Client: My target is Rof, a transcriptional antiterminator from Gammaproteobacteria, possibly just one domain of it. The site spans a helical stretch and neighbouring strands, and the binder is a nanobody.

Target sequence: MSSNDYQPISCDLHSEYELLAMHRKPVTVQYLDDQGAEQHFQGIIKDLVTRDGAEYMQLEGEDGTLEVRLDRIERVRKH

Starting nanobody: QVQLQESGGGLVQPGGSLRLSCAASGRDDSVYAEGWFRQAPGKGREFVASITSLLGSTDYTDSVKGRFTISRDNAKNTMYLQMNNLKPEDTATYYCARDDWLSPYGEFSEDAHWGQGTQVTVSS

Here is the predicted structure of the unmutated complex.
């Protein structure tokens, strides 16, 4: 468990993600998984949570759910 | 399809000011980030400034902080770059860009839309 290697995103970027979550707009998230591979997930941002010194985005889509650490998100597009 | 047109470039003396405009036409309700880049002869394209659509958060390369200001007029669908206290080092072709992706480090994606460029020359 190495949440100590988490590198916080900027406050401005965090606020952009909060607005997307509040508007409940569908998004596509491109992120790196635990093996460093690029992945995509399409869904709605359900929450932004802080746990053990790291921040996560929780998403819900047709293909299930995703929780991804904010510093592993490469980019986000709204629909 | 979004089409971007820069204007406002020209020849100006050191210490002078110019205001660049980037007018966008076409449907554009998915834009997330807008920005300015520049390219001097023999150099790569360099990030200058950006502004986000939701919060209006701005970012600047260090060499222009305090001198350049990016802004947007949503009613005219136009982005601006106010350039004050211009220096010979600012001489370049300036390009505007729009991106429908939000990236953590202010980078524009390969899918970003670009204008044709406007020349800014700062010379005594």
């Amino acid at each position: 468990m190495s949440s100590n290697d988490y590198q916080p995103i900027s406050c401005d970027l965090h606020s952009e993600y909060e607005l997307l979550a509040m508007h409940r707009k569908p998004v596509t998230v491109q992120y790196l998984d635990d093996q460093g591979a690029e992945q995509h997930f399409q869904g709605i941002i359900k929450d932004l949570v802080t746990r053990d010194g790291a921040e996560y985005m929780q998403l819900e889509g047709e293909d299930g759910t995703l929780e991804v650490r904010l510093d592993r998100i490469e980019r986000v597009r709204k629909h | 399809q979004v089409q971007l047109q820069e204007s406002g470039g020209g020849l100006v003396q050191p210490g002078g000011s110019l205001r660049l405009s980037c007018a966008a036409s076409g449907r554009d309700d998915s834009v997330y980030a807008e920005g300015w880049f520049r390219q001097a002869p023999g150099k790569g394209r360099e990030f200058v400034a950006s502004i986000t659509s939701l919060l209006g958060s701005t970012d600047y390369t260090d060499s222009v902080k305090g001198r350049f200001t990016i802004s947007r007029d949503n009613a005219k669908n136009t982005m601006y770059l106010q350039m004050n206290n211009l220096k010979p080092e600012d001489t370049a072709t300036y390009y505007c860009a729009r991106d429908d992706w939000l990236s953590p480090y202010g980078e524009f994606s390969e899918d970003a839309h670009w204008g044709q460029g406007t020349q800014v020359t700062v010379s005594s």

Consultant: The structures and binding effects here are all computed, not measured, and may be mistaken. Numbering runs sequentially along each chain, not by an antibody scheme. At the start, the binder's CDR2 lies against the target helix around Glu16, CDR3 reaches both that helix and the strand from Glu74 to Lys78, and CDR1 sits near Lys78. Each step mutates the running best and is compared with it.

Client: What does p.Trp101Arg do in CDR3?

Consultant: Predicted binding is weaker, so the starting design stays. The binder's Trp101 lies across the target's Thr28, Arg75, Val76 and Arg77. The variant cannot be placed reliably, so any explanation is tentative, but it probably suffers from losing a broad aromatic face and putting positive charge beside target arginines.

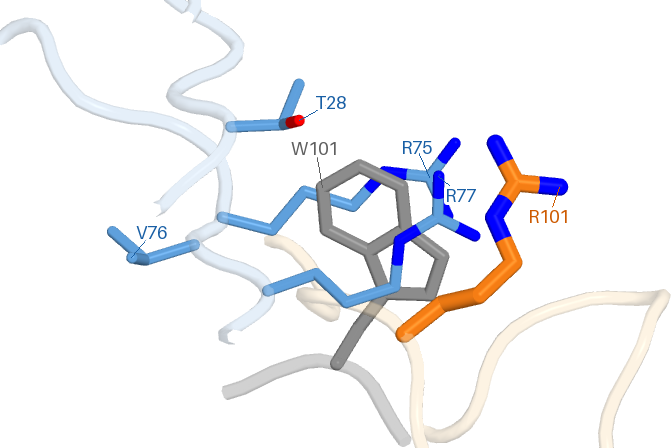
The p.Trp101Arg variant laid onto the earlier pose, with the old side chain gray, the new one orange, and target Thr28, Arg75, Val76 and Arg77 blue. Only one of the repeated predictions is pictured each time, with dashes for its possible hydrogen bonds; the text goes by what most predictions agree on, which may be fewer bonds.

Client: And p.Val31Asp in CDR1 with p.Leu102Ala in CDR3?

Consultant: The pair reduces predicted binding and is dropped. Val31 only grazes the target's Lys78, whereas Leu102 nestles against target Leu13, Glu16 and Tyr17 and forms a backbone-to-backbone hydrogen bond with Val76. Alanine would fill less of that space, but the variant's pose is uncertain and neither mutation can be singled out.

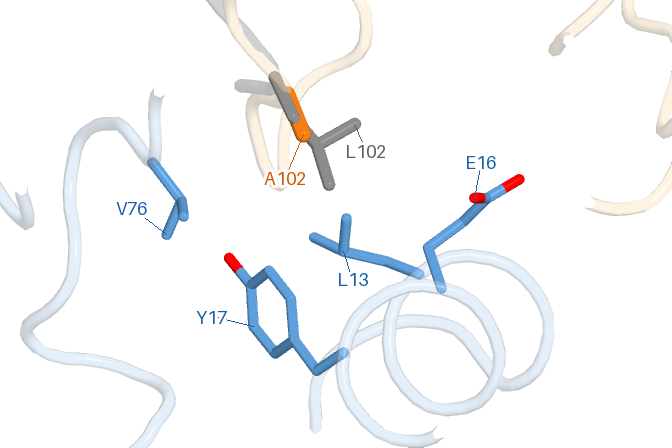
Close-up of p.Leu102Ala with target Leu13, Glu16, Tyr17 and Val76.

Client: How about p.Leu54Trp in CDR2?

Consultant: Predicted binding is essentially unchanged, and leucine stays. Leu54 rests on the target's Leu20, and tryptophan extends that contact to Leu19 and Lys78. There seems to be room for a larger hydrophobic group, but no clear reward for it.

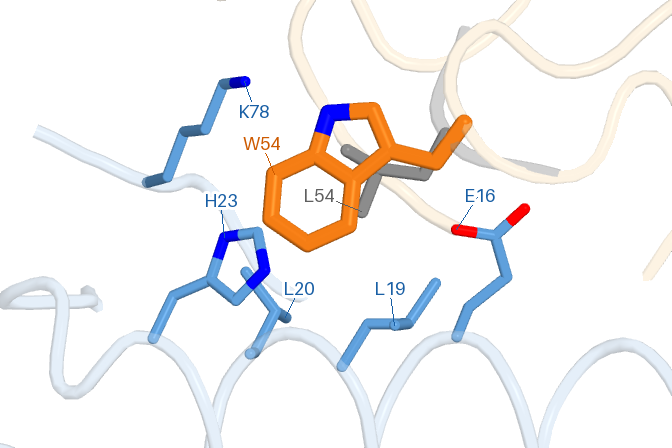
Close-up of p.Leu54Trp with target Glu16, Leu19, Leu20, His23 and Lys78.

Client: What about p.Ser57Asn, also in CDR2?

Consultant: Predicted binding is stronger, and this becomes the running best. Serine hardly reaches the target's Asp12 and Glu16. Asparagine settles against Asp12 and hydrogen-bonds to its backbone and to Glu16, while the binder's Thr52 gains close contact with Glu16. The longer amide probably spans a gap that serine leaves open.

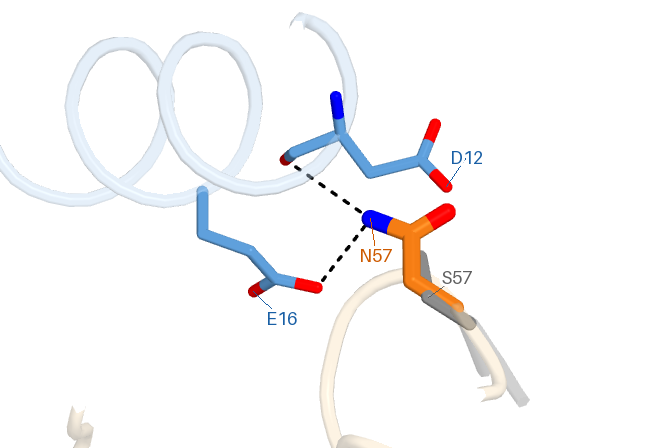
Close-up of p.Ser57Asn with target Asp12 and Glu16.

Client: What happens with p.Val31Phe in CDR1?

Consultant: Predicted binding is greatly improved, so Phe31 joins Asn57 in the running best. Valine has no lasting target contact at this stage, while Phe31 makes a backbone hydrogen bond to the target's Lys78. The binder's Leu102 also leaves target Tyr17. The ring itself makes no steady contact, so it may act by shaping the loop.

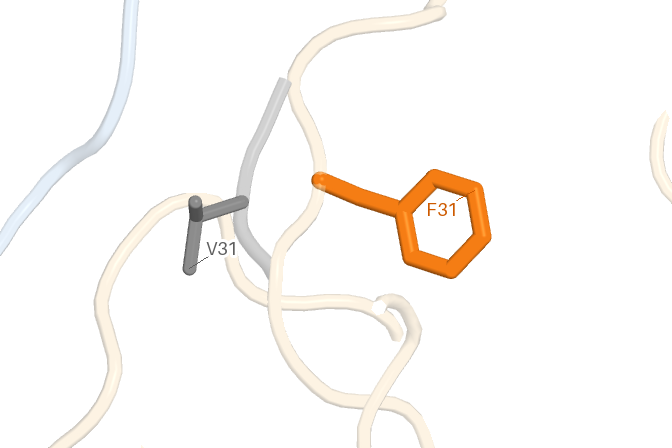
Close-up of p.Val31Phe, with the old binder laid onto the new pose and no target residue near enough to draw.

Client: Suppose CDR3 takes p.Leu102Val and p.Glu107Ser.

Consultant: Predicted binding is much weaker, and neither is kept. Val102 retains the backbone bond to the target's Val76 but loses Leu13 and Glu16. Position 107 has no steady contact either way. In CDR1, Phe31 trades its Lys78 bond for contact with target Leu20 and Val76, Tyr32 leaves Leu20 and Lys78, and Asp29 gains a salt bridge to Lys78.

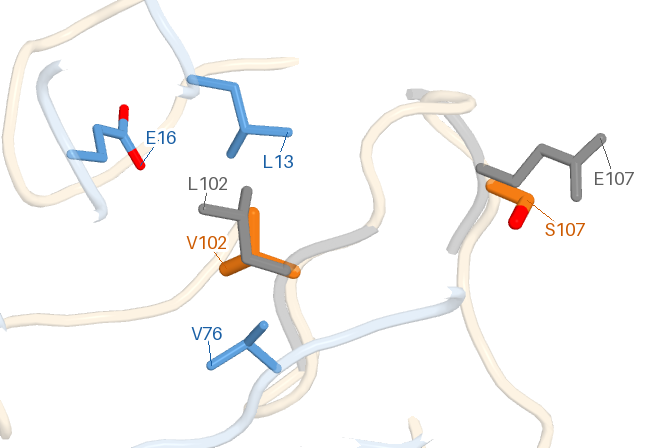
Close-up of p.Leu102Val and p.Glu107Ser with target Leu13, Glu16 and Val76.

Client: And p.Leu102Val by itself?

Consultant: It sharply reduces predicted binding too, so it suffices for a large loss, and leucine stays. The Val76 bond again survives while contact with target Leu13 and Glu16 goes, and the binder's Phe31 and Tyr32 shift much as before. Valine is shorter and branches close to the backbone, so it probably cannot reach the helix as leucine does.

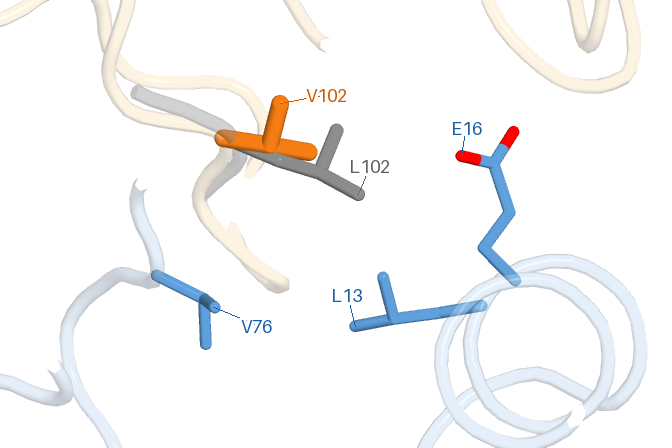
Close-up of p.Leu102Val with target Leu13, Glu16 and Val76.

Client: What does p.Pro104Ala do further along CDR3?

Consultant: Predicted binding is weaker, and proline stays. Pro104 touches the target's Leu13 and Glu74. Alanine keeps Glu74 and, having the backbone NH that proline lacks, can form a backbone hydrogen bond with it, but loses Leu13. The bond apparently does not repay the lost contact or loop stiffness here.

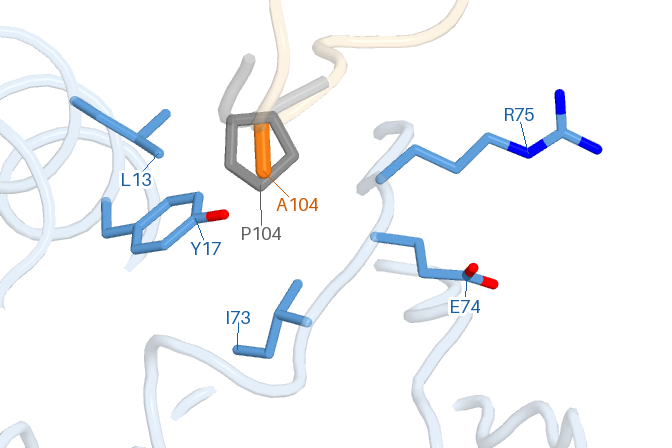
Close-up of p.Pro104Ala with target Leu13, Tyr17, Ile73, Glu74 and Arg75.

Client: What if p.Pro104Ala comes with p.Tyr105Thr?

Consultant: Together they leave predicted binding about level, and the running best stands. Ala104 makes the same trade. Tyr105 only brushes the target's Asp71, threonine has no steady contact, and the binder's Leu102 regains target Tyr17. Since alanine alone does worse, threonine seems to offset its cost, though the contacts do not establish how.

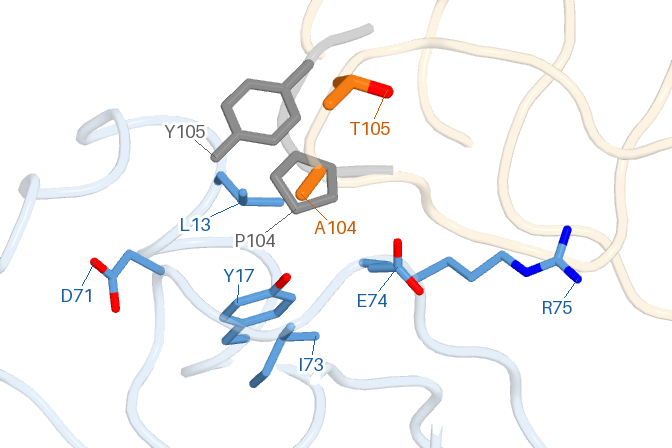
Close-up of p.Pro104Ala and p.Tyr105Thr with target Leu13, Tyr17, Asp71, Ile73, Glu74 and Arg75.

Client: How do p.Ser30Arg in CDR1 and p.Ser109Ala in CDR3 fare?

Consultant: Predicted binding is greatly reduced, and both are discarded. Position 30 skims the target's Lys78 before and after, with arginine also brushing His79, and position 109 stays marginal to Arg75. The binder's Leu102 regains Tyr17, but Phe31 loses its Lys78 bond and Glu110 its salt bridge to Arg75. Positive charge near Lys78 may be unwelcome, though the mutations cannot be separated.

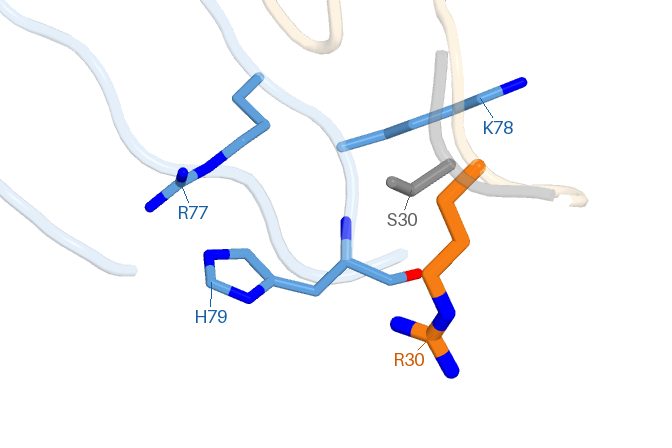
Close-up of p.Ser30Arg with target Arg77, Lys78 and His79.

Client: What about p.Glu107Ser alone?

Consultant: That gives weaker predicted binding, so glutamate stays. Neither side chain has a steady target contact, yet the binder's Phe31 loses its Lys78 bond and Leu54 leaves target Leu20, while Leu102 picks up Tyr17. The effect looks indirect, perhaps through loop shape or overall charge.

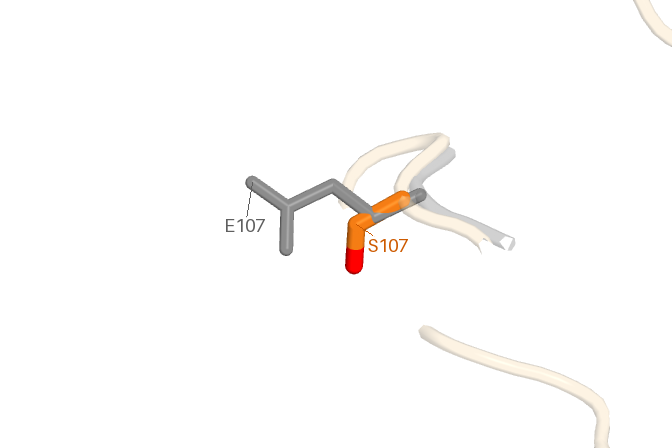
Close-up of p.Glu107Ser, with no target residue near enough to draw.

Client: And p.Asp28Ser in CDR1?

Consultant: Predicted binding is far weaker, and aspartate stays. Position 28 makes no lasting target contact in either form. The binder's Tyr32 gains contact with target Arg77 and a hydrogen bond to the Lys78 backbone, and Leu102 gains Tyr17, but the Phe31 bond disappears. Asp28 may help organise CDR1, although the contacts do not explain so large a loss.

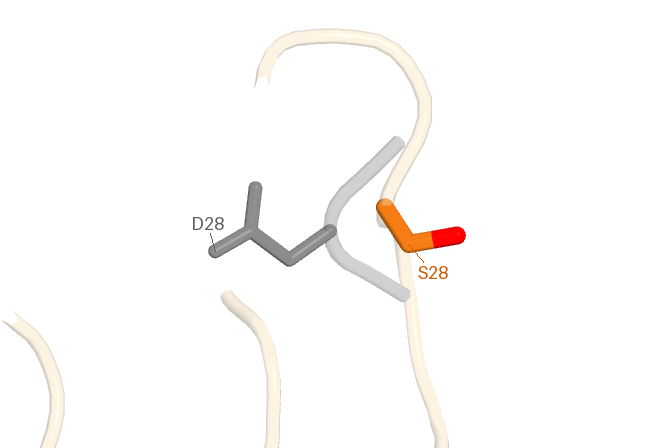
Close-up of p.Asp28Ser, with no target residue near enough to draw.

Client: What comes of p.Phe31Gly with p.Asp100Leu in CDR3?

Consultant: The result is a large reduction in predicted binding, so neither carries forward. Gly31 loses the bond to the target's Lys78. Leu100 still touches target Arg77 but cannot make the aspartate's salt bridge. A looser CDR1 and the missing charge pair could each contribute.

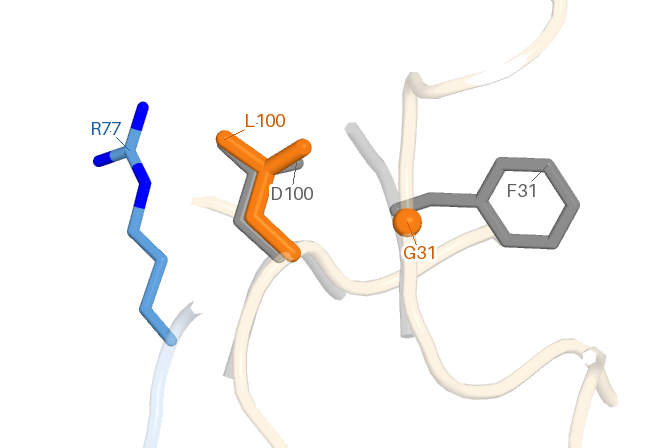
Close-up of p.Asp100Leu and p.Phe31Gly with target Arg77.

Client: How does p.Leu55Phe do in CDR2?

Consultant: Predicted binding is much weaker, and leucine stays. Leu55 fits against the target's Ser15, Glu16 and Leu19, but phenylalanine keeps only Ser15. Elsewhere, the binder's Leu54 leaves Leu20, Asn57 loses its bond to the Asp12 backbone, and Glu110 its salt bridge to Arg75. The rigid ring probably fits the helix poorly and displaces the binder.

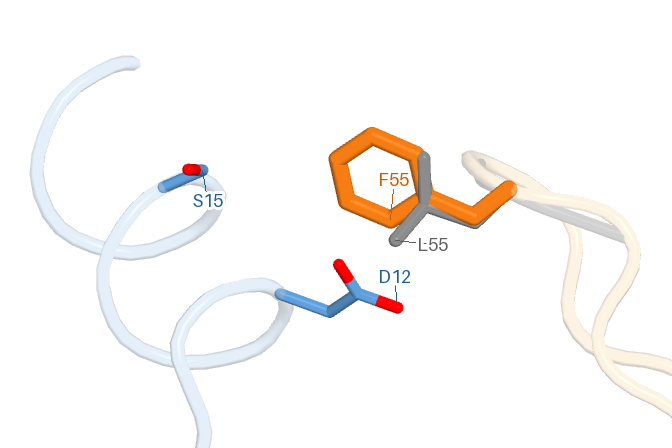
Close-up of p.Leu55Phe with target Asp12 and Ser15, the old binder laid onto the new pose.

Client: What about p.Glu110Ser with p.Asp111Glu in CDR3?

Consultant: The pair improves predicted binding, and both enter the running best. Ser110 gives up the salt bridge to the target's Arg75, but the binder's Ser103 now hydrogen-bonds to that arginine and Ser109 rests against it. Glu111 just reaches target Arg77, where aspartate had no steady contact. The loop may settle better around Arg75, though neither mutation can be credited alone.

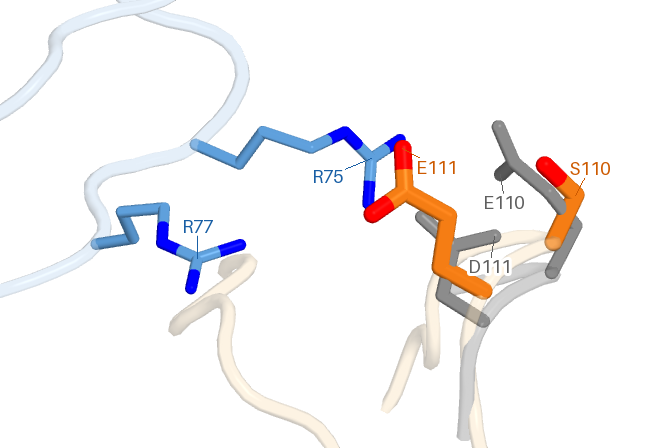
Close-up of p.Glu110Ser and p.Asp111Glu with target Arg75 and Arg77.

Client: On that design, what do p.Ser30Asp and p.Leu102Val do?

Consultant: They make predicted binding far weaker and are set aside. Asp30 contacts the target's Lys78 more closely than serine does. Val102 keeps the Val76 bond but swaps target Leu13 and Glu16 for Tyr17. The binder also loses hydrogen bonds from Phe31 to Lys78, Tyr32 to Glu16 and Ser103 to Arg75. Earlier steps make valine the likelier cause.

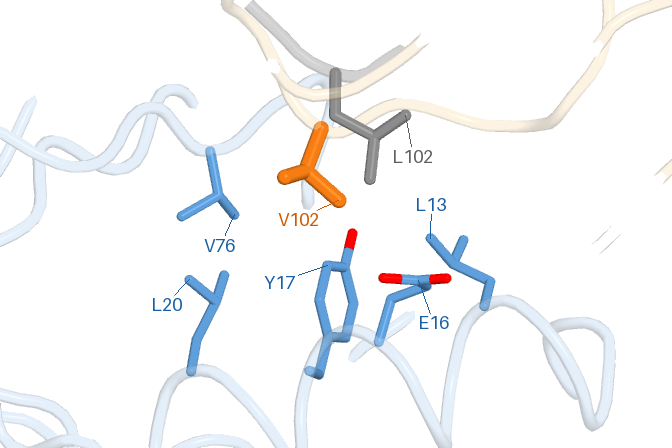
Close-up of p.Leu102Val with target Leu13, Glu16, Tyr17, Leu20 and Val76.

Client: And p.Leu102Val alone in this background?

Consultant: Predicted binding is again greatly reduced, so Leu102 remains. Valine holds the target's Val76 but loses Leu13 and Glu16. The binder's Phe31 exchanges its Lys78 bond for contact with Leu20 and Val76, Tyr32 loses Leu20 and its Glu16 bond, and Ser30 bonds to Lys78. Leucine seems to support the placement of CDR1 as well as reaching the helix.

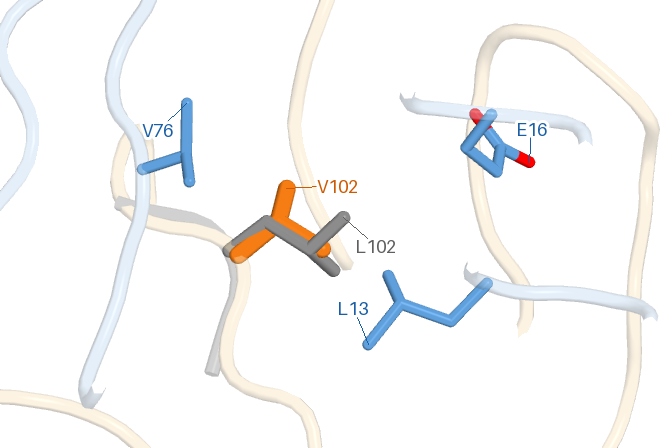
Close-up of p.Leu102Val with target Leu13, Glu16 and Val76.

Client: What does p.Pro104Ala do in this background?

Consultant: It reduces predicted binding, and proline stays. Alanine again gains a backbone hydrogen bond with the target's Glu74 and gives up Leu13, suggesting that the hydrophobic ring is worth more here than the bond.

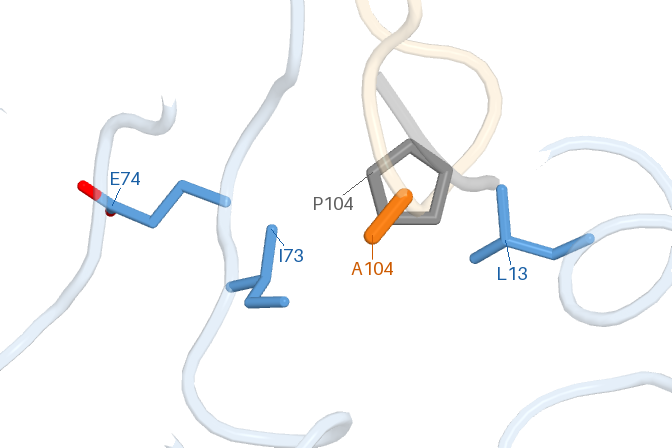
Close-up of p.Pro104Ala with target Leu13, Ile73 and Glu74.

Client: Which design comes out best overall?

Consultant: The one carrying p.Val31Phe, p.Ser57Asn, p.Glu110Ser and p.Asp111Glu. Its predicted binding is much stronger than the starting design's, and its interface is modelled with confidence.

Final nanobody: QVQLQESGGGLVQPGGSLRLSCAASGRDDSFYAEGWFRQAPGKGREFVASITSLLGNTDYTDSVKGRFTISRDNAKNTMYLQMNNLKPEDTATYYCARDDWLSPYGEFSSEAHWGQGTQVTVSS

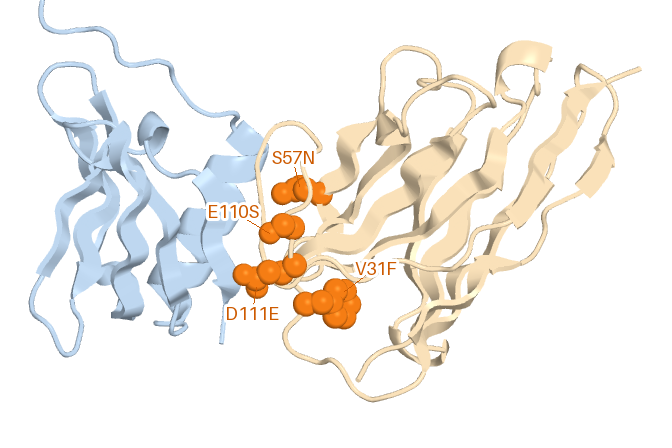
The whole final complex, with the target pale blue, the binder pale orange and the side chains that differ from the start as orange spheres.

Client: So what does this target want from a binder?

Consultant: Along the target helix, the predictions favor hydrogen-bonding side chains around Glu16, supplied by the binder's Tyr32, Thr52 and Asn57, with Asn57 also reaching Asp12. Beside them they favor leucine at binder positions 55 and 102 and proline at 104, covering target Leu19 and Leu13. Position 54 accepts leucine or tryptophan.

Along the target strand, they favor the broad aromatic Trp101, acidic Asp100 against Arg77, and backbone bonds from Leu102 to Val76 and Phe31 to Lys78. Around Arg75 they favor the contacts from Ser103 and Ser109 that come with Ser110 and Glu111 together.

They argue against shortening Leu102, putting phenylalanine at 55 or arginine at 101, and replacing Pro104 with alanine alone. They also argue against serine in place of Asp28 or Glu107, even though neither holds the target directly.